# Substitutions in a nanobody directed at BolA-like protein 1

A helix-borne phenylalanine is the only aromatic residue in the site considered here on BolA-like protein 1 from Rhabditida. It is accompanied by a leucine, several polar and charged side chains, and a short loop. All structures, and the effects judged at their interfaces, are computed rather than measured.

Target sequence (possibly a single domain): MNTSKEGSVARAIHEKLHSFFSPIHLEVVCESYMHNVPKGSEKHFRVQIVSEKFEGCSVIQRHRLVNSCLADELSGHVHALRIDAIPPSKWMGQKTPESPHCRGGGGL

Starting nanobody: DVQLQESGGGLVQAGGSLRLSCAASGSLLSAIIVGWWRQAPGKEREFVARIADDGDTGLADSVKGRFTISIDSAENTLALQMNRLKPEDTAVYYCFAIGKKEYWGQGTQVTVSS

The predicted pose of the binder on its target:
Amino acid sequence: MNTSKEGSVARAIHEKLHSFFSPIHLEVVCESYMHNVPKGSEKHFRVQIVSEKFEGCSVIQRHRLVNSCLADELSGHVHALRIDAIPPSKWMGQKTPESPHCRGGGGL
Amino acid sequence: DVQLQESGGGLVQAGGSLRLSCAASGSLLSAIIVGWWRQAPGKEREFVARIADDGDTGLADSVKGRFTISIDSAENTLALQMNRLKPEDTAVYYCFAIGKKEYWGQGTQVTVSS
């Protein structure tokens, strides 16, 4: 309901990931409302995180690093964690040029 | 906690080889990823190679086919075999281990002369 995504669990996840990975992009979203849990629960989370520390790592290795960082949360309150861990070399965010076409034809 | 110490750096002619070692005082087995980064003068550090606790390896494109990473779990050491060295491989090489915490060595200088 009213977002405890800014609550103590969400804040702890965000702060731990930010501190450990020094990410260029970090999004932490509580998804408990999408599951059969009490309203206001903080048990299901989605994380998108972009960090140089994922360079050279397989998807499995990146997920293990994130899970290791959040071991306390995962052994306790957090029931499920969906992870999208991306090295900067593979991220299509603001570093990806827009598609060229008439309006944008000059690397807009 | 884990303390990492690199050795094996030095001066070598282009085309030559070096083998770096990284000894750990703590358990490397608690790490998820161990590996090497390097930093050349005036440049940002860059990833070189890593090996996961399941033996899977990853290397930077610039060193594939020339460098090999391995771990000796019995001796708790990490090695980087560097072959066909080029002047652009000149850098300080850092051993690292990452799991619940991140640990780095002090670095060892590798200089490749033409």
């Amino acid at each position: 309901m009213n977002t405890s995504k800014e609550g103590s669990v969400a804040r702890a996840i965000h702060e731990k990931l930010h501190s450990f990975f020094s990410p260029i992009h970090l999004e932490v979203v509580c998804e408990s409302y999408m599951h059969n849990v009490p309203k206001g629960s903080e048990k299901h989370f989605r994380v998108q995180i972009v960090s140089e520390k994922f360079e050279g790592c397989s998807v499995i290795q990146r997920h293990r690093l994130v899970n290791s960082c959040l071991a306390d949360e995962l052994s306790g309150h957090v029931h499920a964690l969906r992870i999208d861990a991306i090295p900067p070399s593979k991220w299509m965010g603001q570093k990806t040029p827009e598609s060229p076409h008439c309006r944008g034809g000059g690397g807009l | 906690d884990v303390q990492l110490q690199e050795s094996g750096g030095g001066l070598v002619q282009a085309g030559g080889s070096l083998r770096l070692s990284c000894a750990a005082s703590g358990s490397l087995l608690s790490a998820i990823i161990v590996g090497w980064w390097r930093q050349a003068p005036g440049k940002e550090r860059e990833f070189v190679a890593r090996i996961a606790d399941d033996g899977d390896t990853g290397l930077a494109d610039s060193v594939k086919g020339r460098f090999t990473i391995s771990i000796d779990s019995a001796e708790n050491t990490l090695a980087l075999q560097m072959n066909r060295l080029k002047p652009e491989d000149t850098a300080v090489y850092y051993c690292f281990a990452i799991g619940k915490k991140e640990y780095w060595g002090q670095g060892t200088q590798v200089t490749v002369s033409s």

Numbering runs sequentially along each chain and follows no antibody scheme. Each round modifies the best design so far, called the reference.

## Round 1: I33S and G99A

With I33S and G99A, predicted binding suffers severely. In the reference, CDR1 Ile33 rests against target Cys57, Gln61 and Leu65, and the backbone of CDR3 Gly99 hydrogen-bonds to target Ser68. The variant cannot be placed reliably, perhaps because serine offers less nonpolar surface or alanine restricts the loop.

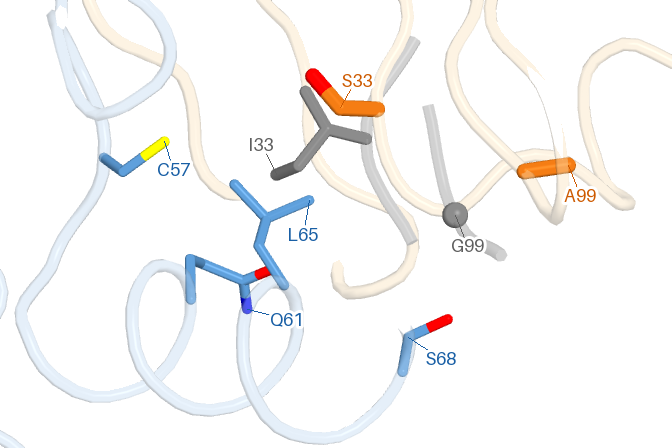
I33S and G99A near target Cys57, Gln61, Leu65 and Ser68, with old side chains gray, new ones orange and target residues blue. These views use one predicted model apiece and draw its polar contacts as dashes; a bond that most other predictions lack is treated as absent in the text.

## Round 2: A52G and I98L

Applied to this binder, A52G and I98L are predicted to be beneficial, and both enter the reference. CDR3 Leu98 keeps isoleucine's hydrophobic contact with target Phe20 and Leu65, while CDR2 Gly52 largely gives up alanine's contact with target Gln61. The hydrogen bond to Gln61 passes from binder Asp56 to Asp54, and framework Trp37 meets target Glu52. Neither substitution can be credited alone.

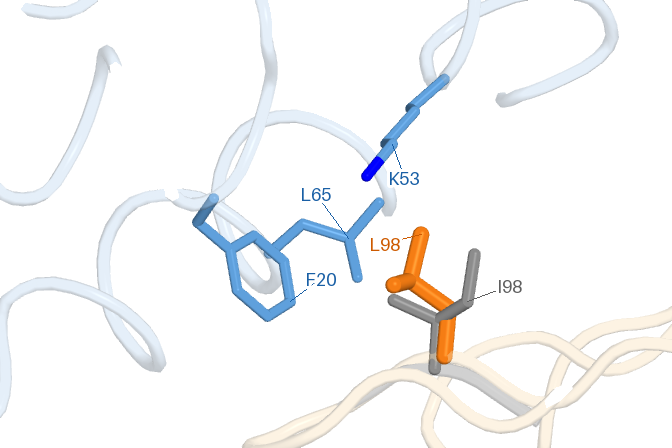
I98L beside target Phe20, Lys53 and Leu65.

## Round 3: G58S

Carrying G58S, the binder is impaired in predicted binding relative to the reference. CDR2 Gly58 only grazes target Gly56, and the serine variant has no dependable placement. That faint contact does not explain the loss.

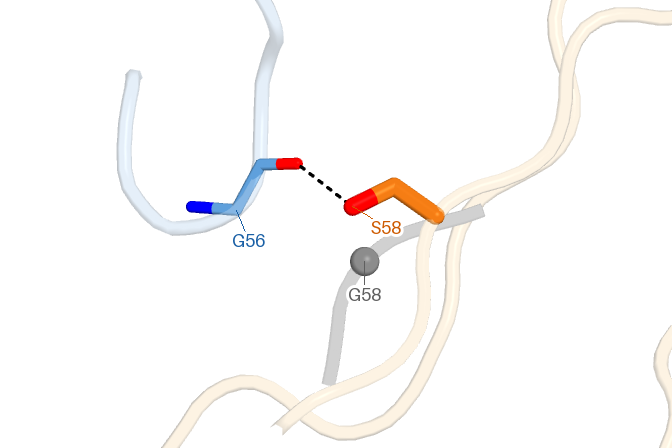
G58S beside target Gly56.

## Round 4: I32W

Taken on its own, I32W appears to strongly disfavor binding in the model. CDR1 Ile32 lies against target Arg64 and Leu65. With tryptophan the arrangement becomes uncertain, suggesting that the indole fits this helical surface poorly.

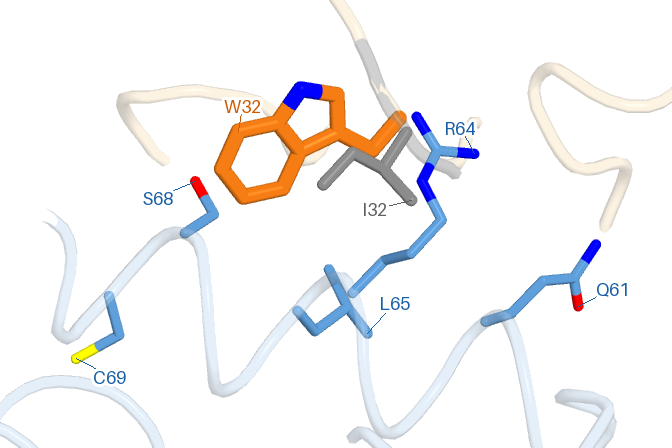
I32W, overlaid on the reference pose, near target Gln61, Arg64, Leu65 and Ser68.

## Round 5: I32D and G99D

With I32D and G99D, predicted binding suffers greatly, and no reliable complex emerges. Binder Ile32 and Gly99, which now just brushes target Phe20, Leu65 and Ser68, both border nonpolar surface. Shielding carboxylates from water there is probably costly, even with target Arg64 nearby.

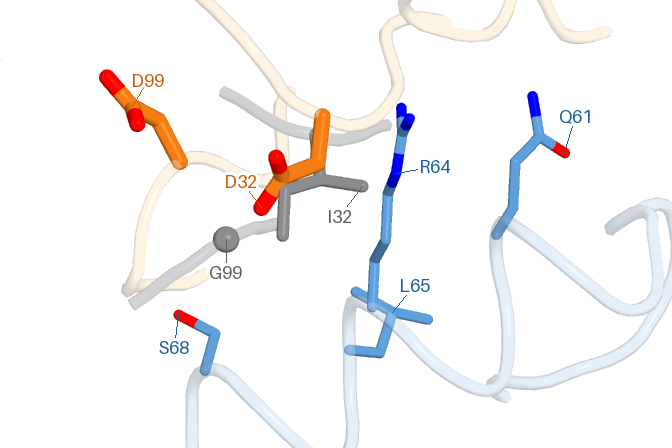
I32D and G99D near target Gln61, Arg64, Leu65 and Ser68.

## Round 6: D54E

Applied to the reference, D54E is predicted to be detrimental, and the binder's position becomes doubtful. CDR2 Asp54 hydrogen-bonds to target Gln61. Glutamate keeps the charge, but its extra methylene may misalign that bond.

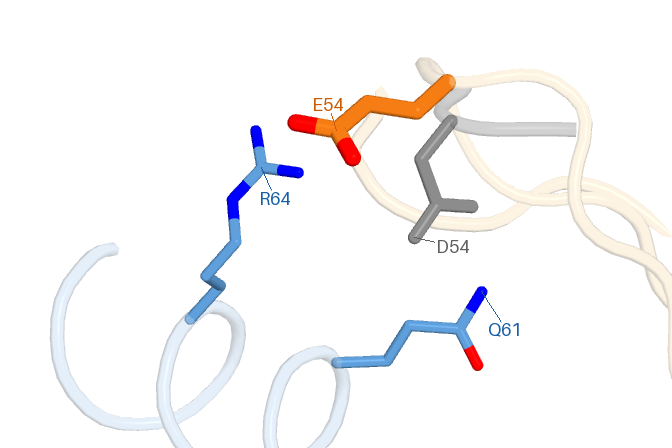
D54E beside target Gln61 and Arg64.

## Round 7: I32V

Carrying I32V, the binder is expected to bind less well than the reference. Valine still contacts target Arg64 and Leu65 but, being a carbon smaller, may cover them less fully. Elsewhere, binder Lys100 gains a backbone hydrogen bond to target Ser68, while binder Glu102 loses packing against target Lys53.

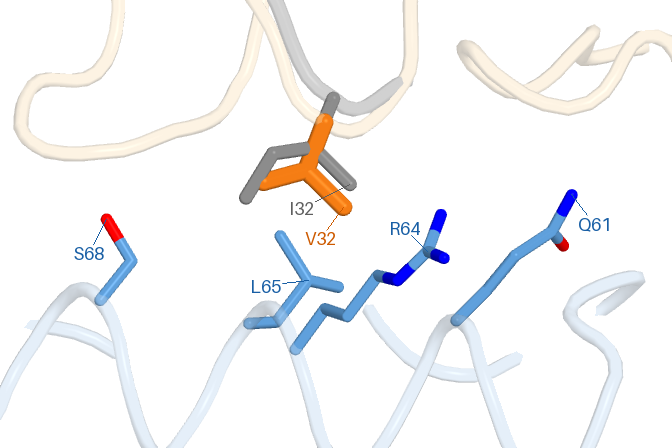
I32V beside target Gln61, Arg64, Leu65 and Ser68.

## Round 8: D53I and D54E

Taken together, D53I and D54E appear to strongly disfavor binding, with no trustworthy complex predicted. Isoleucine cannot replace the salt bridge from CDR2 Asp53 to target Arg64. That loss plausibly compounds the cost of D54E seen in round 6.

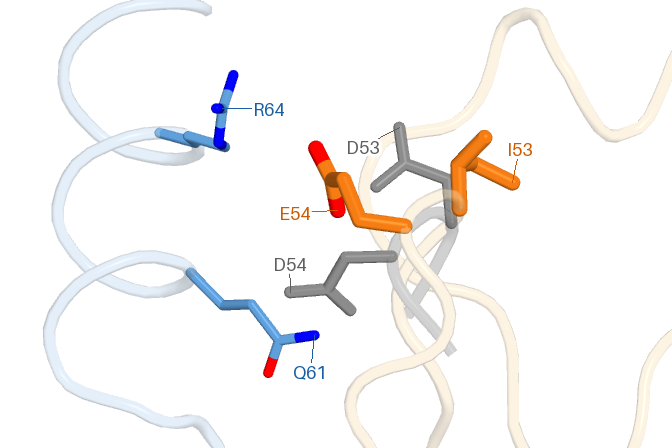
D53I and D54E beside target Gln61 and Arg64.

## Round 9: D53N and D56S

With D53N and D56S, modelled binding falls sharply and the placement is unresolved. CDR2 Asp56 only skims target Ser58 and Gln61, so neutralizing the binder's partner for target Arg64 is the likelier cause, although it is not isolated.

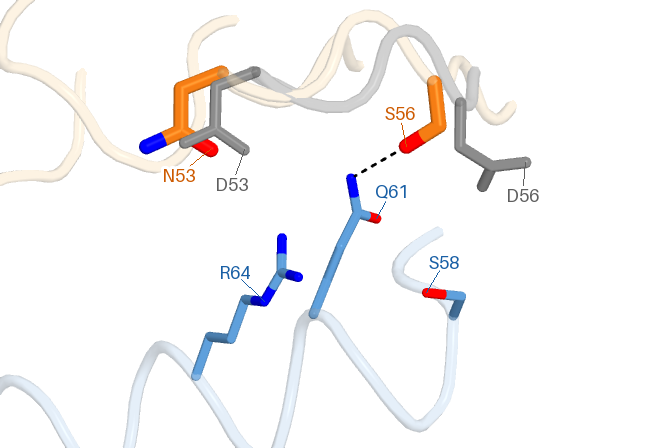
D53N and D56S near target Ser58, Gln61 and Arg64.

## Round 10: I32E, G52V, D56L and G99N

In this binder, I32E, G52V, D56L and G99N are predicted to be highly detrimental. A charge replaces binder Ile32 next to target Leu65, binder Asp56 turns hydrophobic, and two interface glycines acquire side chains. Without a credible pose, these possible causes cannot be separated.

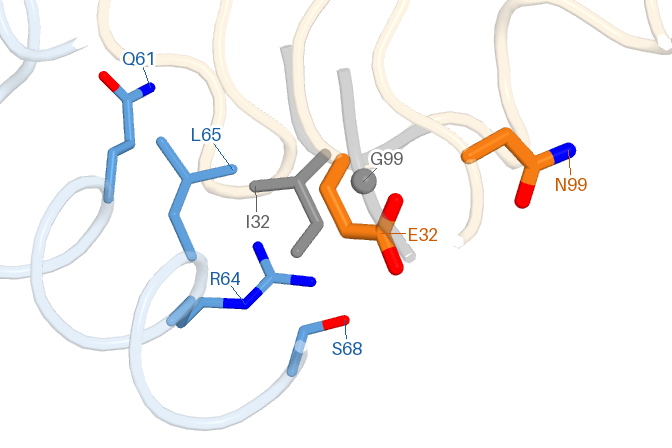
I32E and G99N, overlaid on the reference pose, near target Gln61, Arg64, Leu65 and Ser68.

## Round 11: I32L, D56H, G99Y and K100M

Carrying I32L, D56H, G99Y and K100M, the binder is far below the reference in predicted binding and has no reliable placement. Binder Asp56, Gly99 and Lys100 make only marginal contacts, the last with target Phe20 and Ser68. Tyrosine may crowd the interface, or leucine may fit target Arg64 and Leu65 less well than isoleucine.

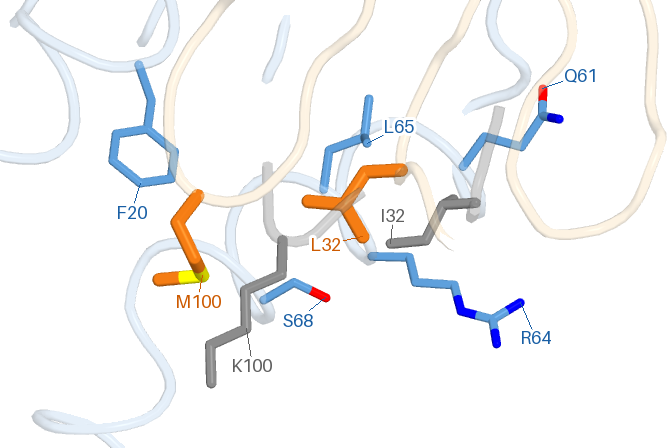
I32L and K100M near target Phe20, Gln61, Arg64, Leu65 and Ser68.

## Round 12: D53N, D54R, D56N and G99T

As a set, D53N, D54R, D56N and G99T appear to strongly disfavor binding in the model, which finds no convincing arrangement. CDR2 loses its acidic partners for target Arg64 and Gln61 and gains an arginine that could repel Arg64. Threonine may also constrain CDR3.

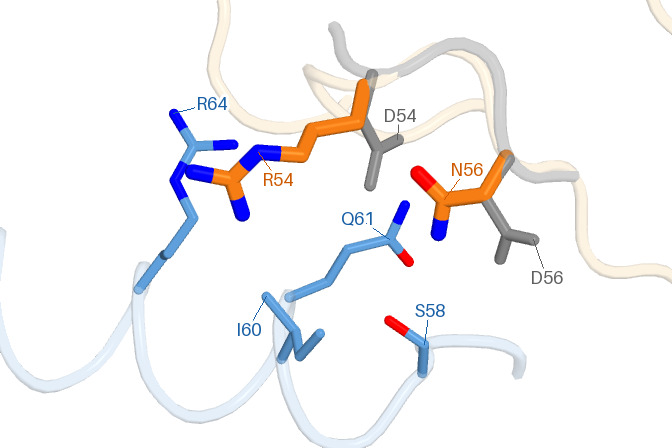
D54R and D56N, overlaid on the reference pose, near target Ser58, Gln61 and Arg64.

## Round 13: I32L and I33L

With I32L and I33L, predicted binding suffers severely and the pose becomes uncertain. In the reference, these CDR1 isoleucines cover target Cys57, Gln61, Arg64 and Leu65. Leucine is equally large and similarly hydrophobic, so branching probably matters at one or both positions.

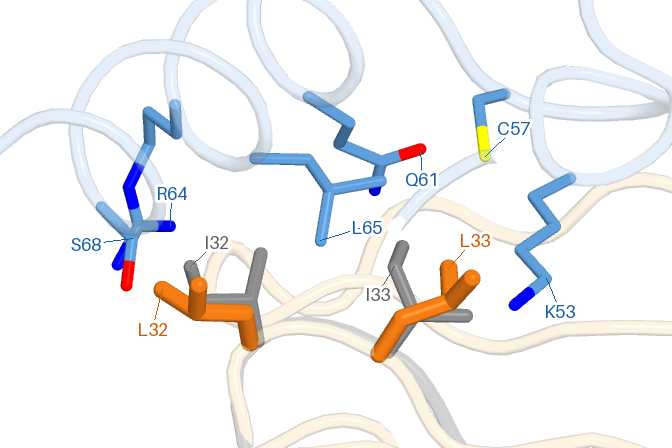
I32L and I33L, overlaid on the reference pose, near target Cys57, Gln61, Arg64 and Leu65.

## Round 14: I32Q

Applied to the reference, I32Q is predicted to be very detrimental, leaving no dependable complex. A flexible, polar amide replaces the hydrocarbon facing target Arg64 and Leu65. Together with the tryptophan and valine results, this suggests a need for isoleucine's particular size and nonpolar shape.

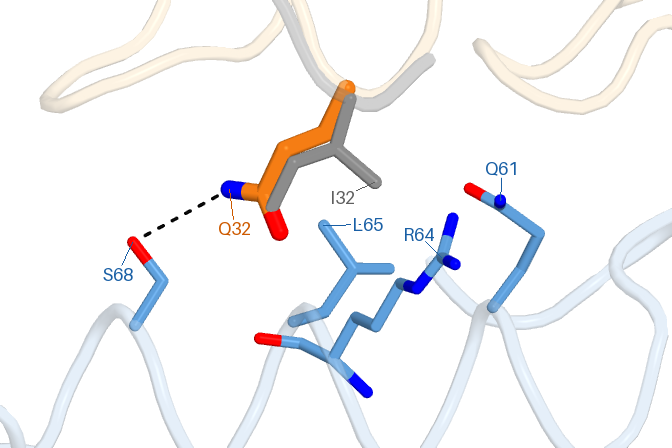
I32Q beside target Gln61, Arg64, Leu65 and Ser68.

## Round 15: R50N, D53E, D54Q and G58S

Carrying R50N, D53E, D54Q and G58S, the binder is improved in predicted binding and becomes the reference. CDR2 Arg50 contacted target Cys57 and hydrogen-bonded to Gln61 and the Gly56 backbone. The compact amide of Asn50 instead bonds to the backbone of both target Glu55 and Gly56. Binder Glu53 preserves the salt bridge to target Arg64. Binder Gln54 makes no lasting contact, and binder Asp56 resumes the bond to target Gln61.

Binder Ser58 now rests on target Gly56, and framework Trp37 reaches target Glu55. G58S was unfavorable alone, so the shorter residue at binder position 50 may make room for it, but no individual contribution is established.

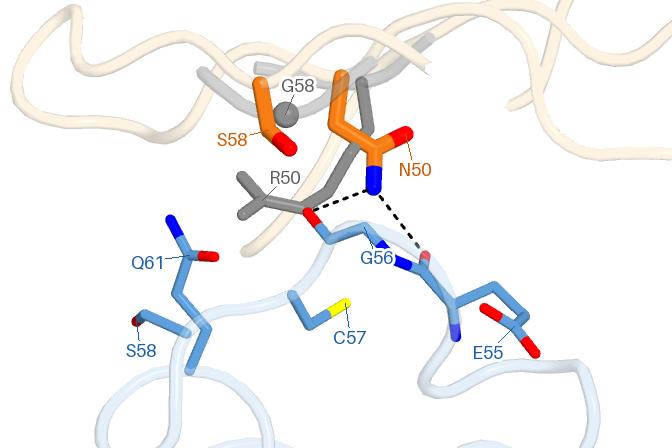
R50N and G58S near target Glu55, Gly56, Cys57 and Gln61.

## Round 16: E53D, G99A, K101R and E102Y

Taken together, E53D, G99A, K101R and E102Y appear to strongly disfavor binding, and the computed placement is unreliable. Tyrosine cannot maintain the salt bridge from CDR3 Glu102 to target Lys53, which may explain much of the loss. The shorter acid facing target Arg64, or the changes at binder Gly99 and Lys101 beside target Phe20, could also contribute.

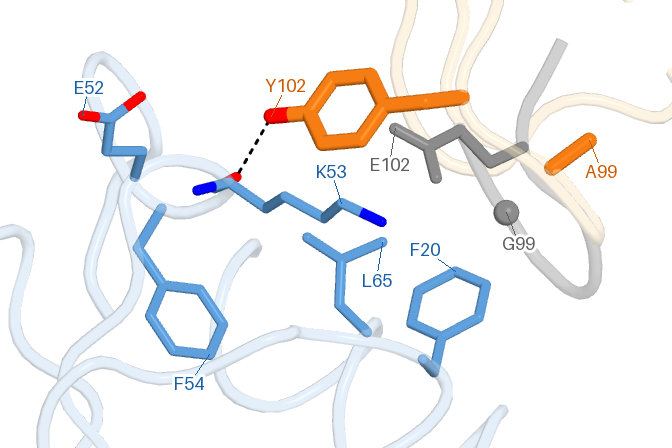
E102Y and G99A near target Phe20, Lys53 and Leu65.

## Round 17: L98G, G99D, K101F and E102M

With L98G, G99D, K101F and E102M, predicted binding suffers greatly and no clear pose remains. CDR3 loses both the leucine covering target Phe20 and Leu65 and the charge paired with target Lys53. The added aspartate and phenylalanine apparently offer no adequate replacement.

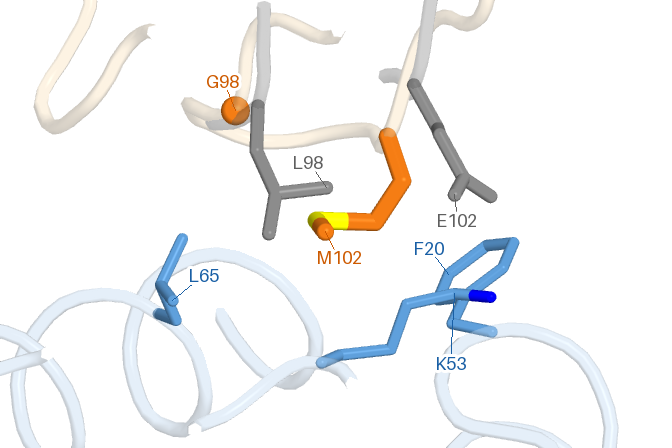
L98G and E102M near target Phe20, Lys53 and Leu65.

## Round 18: A31F

Applied to the reference, A31F is predicted to be beneficial and is retained. Neither alanine nor phenylalanine at this CDR1 position touches the target consistently, but neighboring binder Ile32 gains contact with target Gln61. The effect may therefore be indirect, through the conformation of the loop.

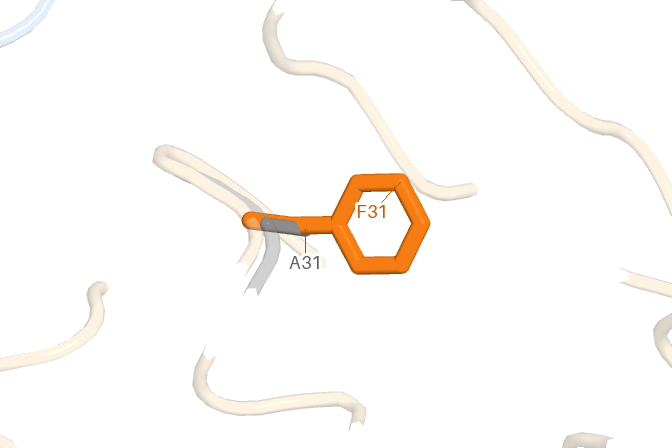
A31F, with no target residue close enough to be drawn.

## Round 19: I32T, G52K, E53L and L98T

Carrying I32T, G52K, E53L and L98T, the binder is greatly impaired in predicted binding and cannot be positioned with confidence. The threonines make both contacts with target Leu65 smaller and more polar. CDR2 also loses its acid for target Arg64 and gains a lysine near target Gln61. Any of these could be responsible.

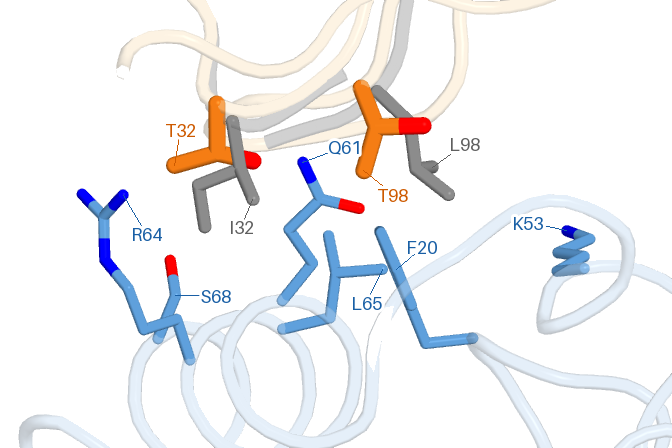
I32T and L98T, overlaid on the reference pose, near target Phe20, Gln61, Arg64 and Leu65.

## The final design and what the target favors

The best design is that of round 18, carrying A31F, R50N, A52G, D53E, D54Q, G58S and I98L. Its predicted binding is far better than that of the starting nanobody, although the modelled interface is only moderately confident.

Final nanobody: DVQLQESGGGLVQAGGSLRLSCAASGSLLSFIIVGWWRQAPGKEREFVANIGEQGDTSLADSVKGRFTISIDSAENTLALQMNRLKPEDTAVYYCFALGKKEYWGQGTQVTVSS

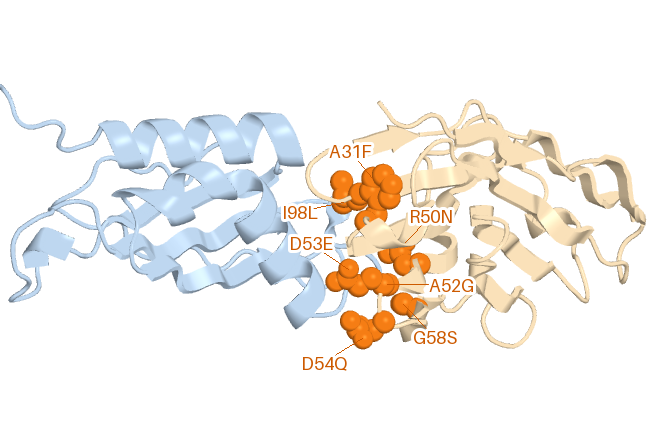
The final complex, with the target pale blue, the binder pale orange and side chains that differ from the start as orange spheres.

The predictions favor a closely fitted aliphatic center: binder Ile32 against target Gln61, Arg64 and Leu65, binder Ile33 against target Cys57 and Gln61, and binder Leu98 against target Phe20 and Leu65. Around it, they favor acids at binder positions 53 and 102 for target Arg64 and Lys53, and a hydrogen-bond partner for target Gln61, here binder Asp56.

In the final model, the target's Glu55–Gly56 loop is met by small polar residues, binder Asn50 and Ser58, and by framework Trp37 and Phe47. Phenylalanine at binder position 31 is favored without direct contact. Framework Glu44 remains close to the like-charged target Glu52, a possible liability that is untested.

The predictions argue against making binder Ile32 larger, smaller or polar. They also discourage removing either salt bridge or replacing binder Gly99, although that evidence comes entirely from combined substitutions.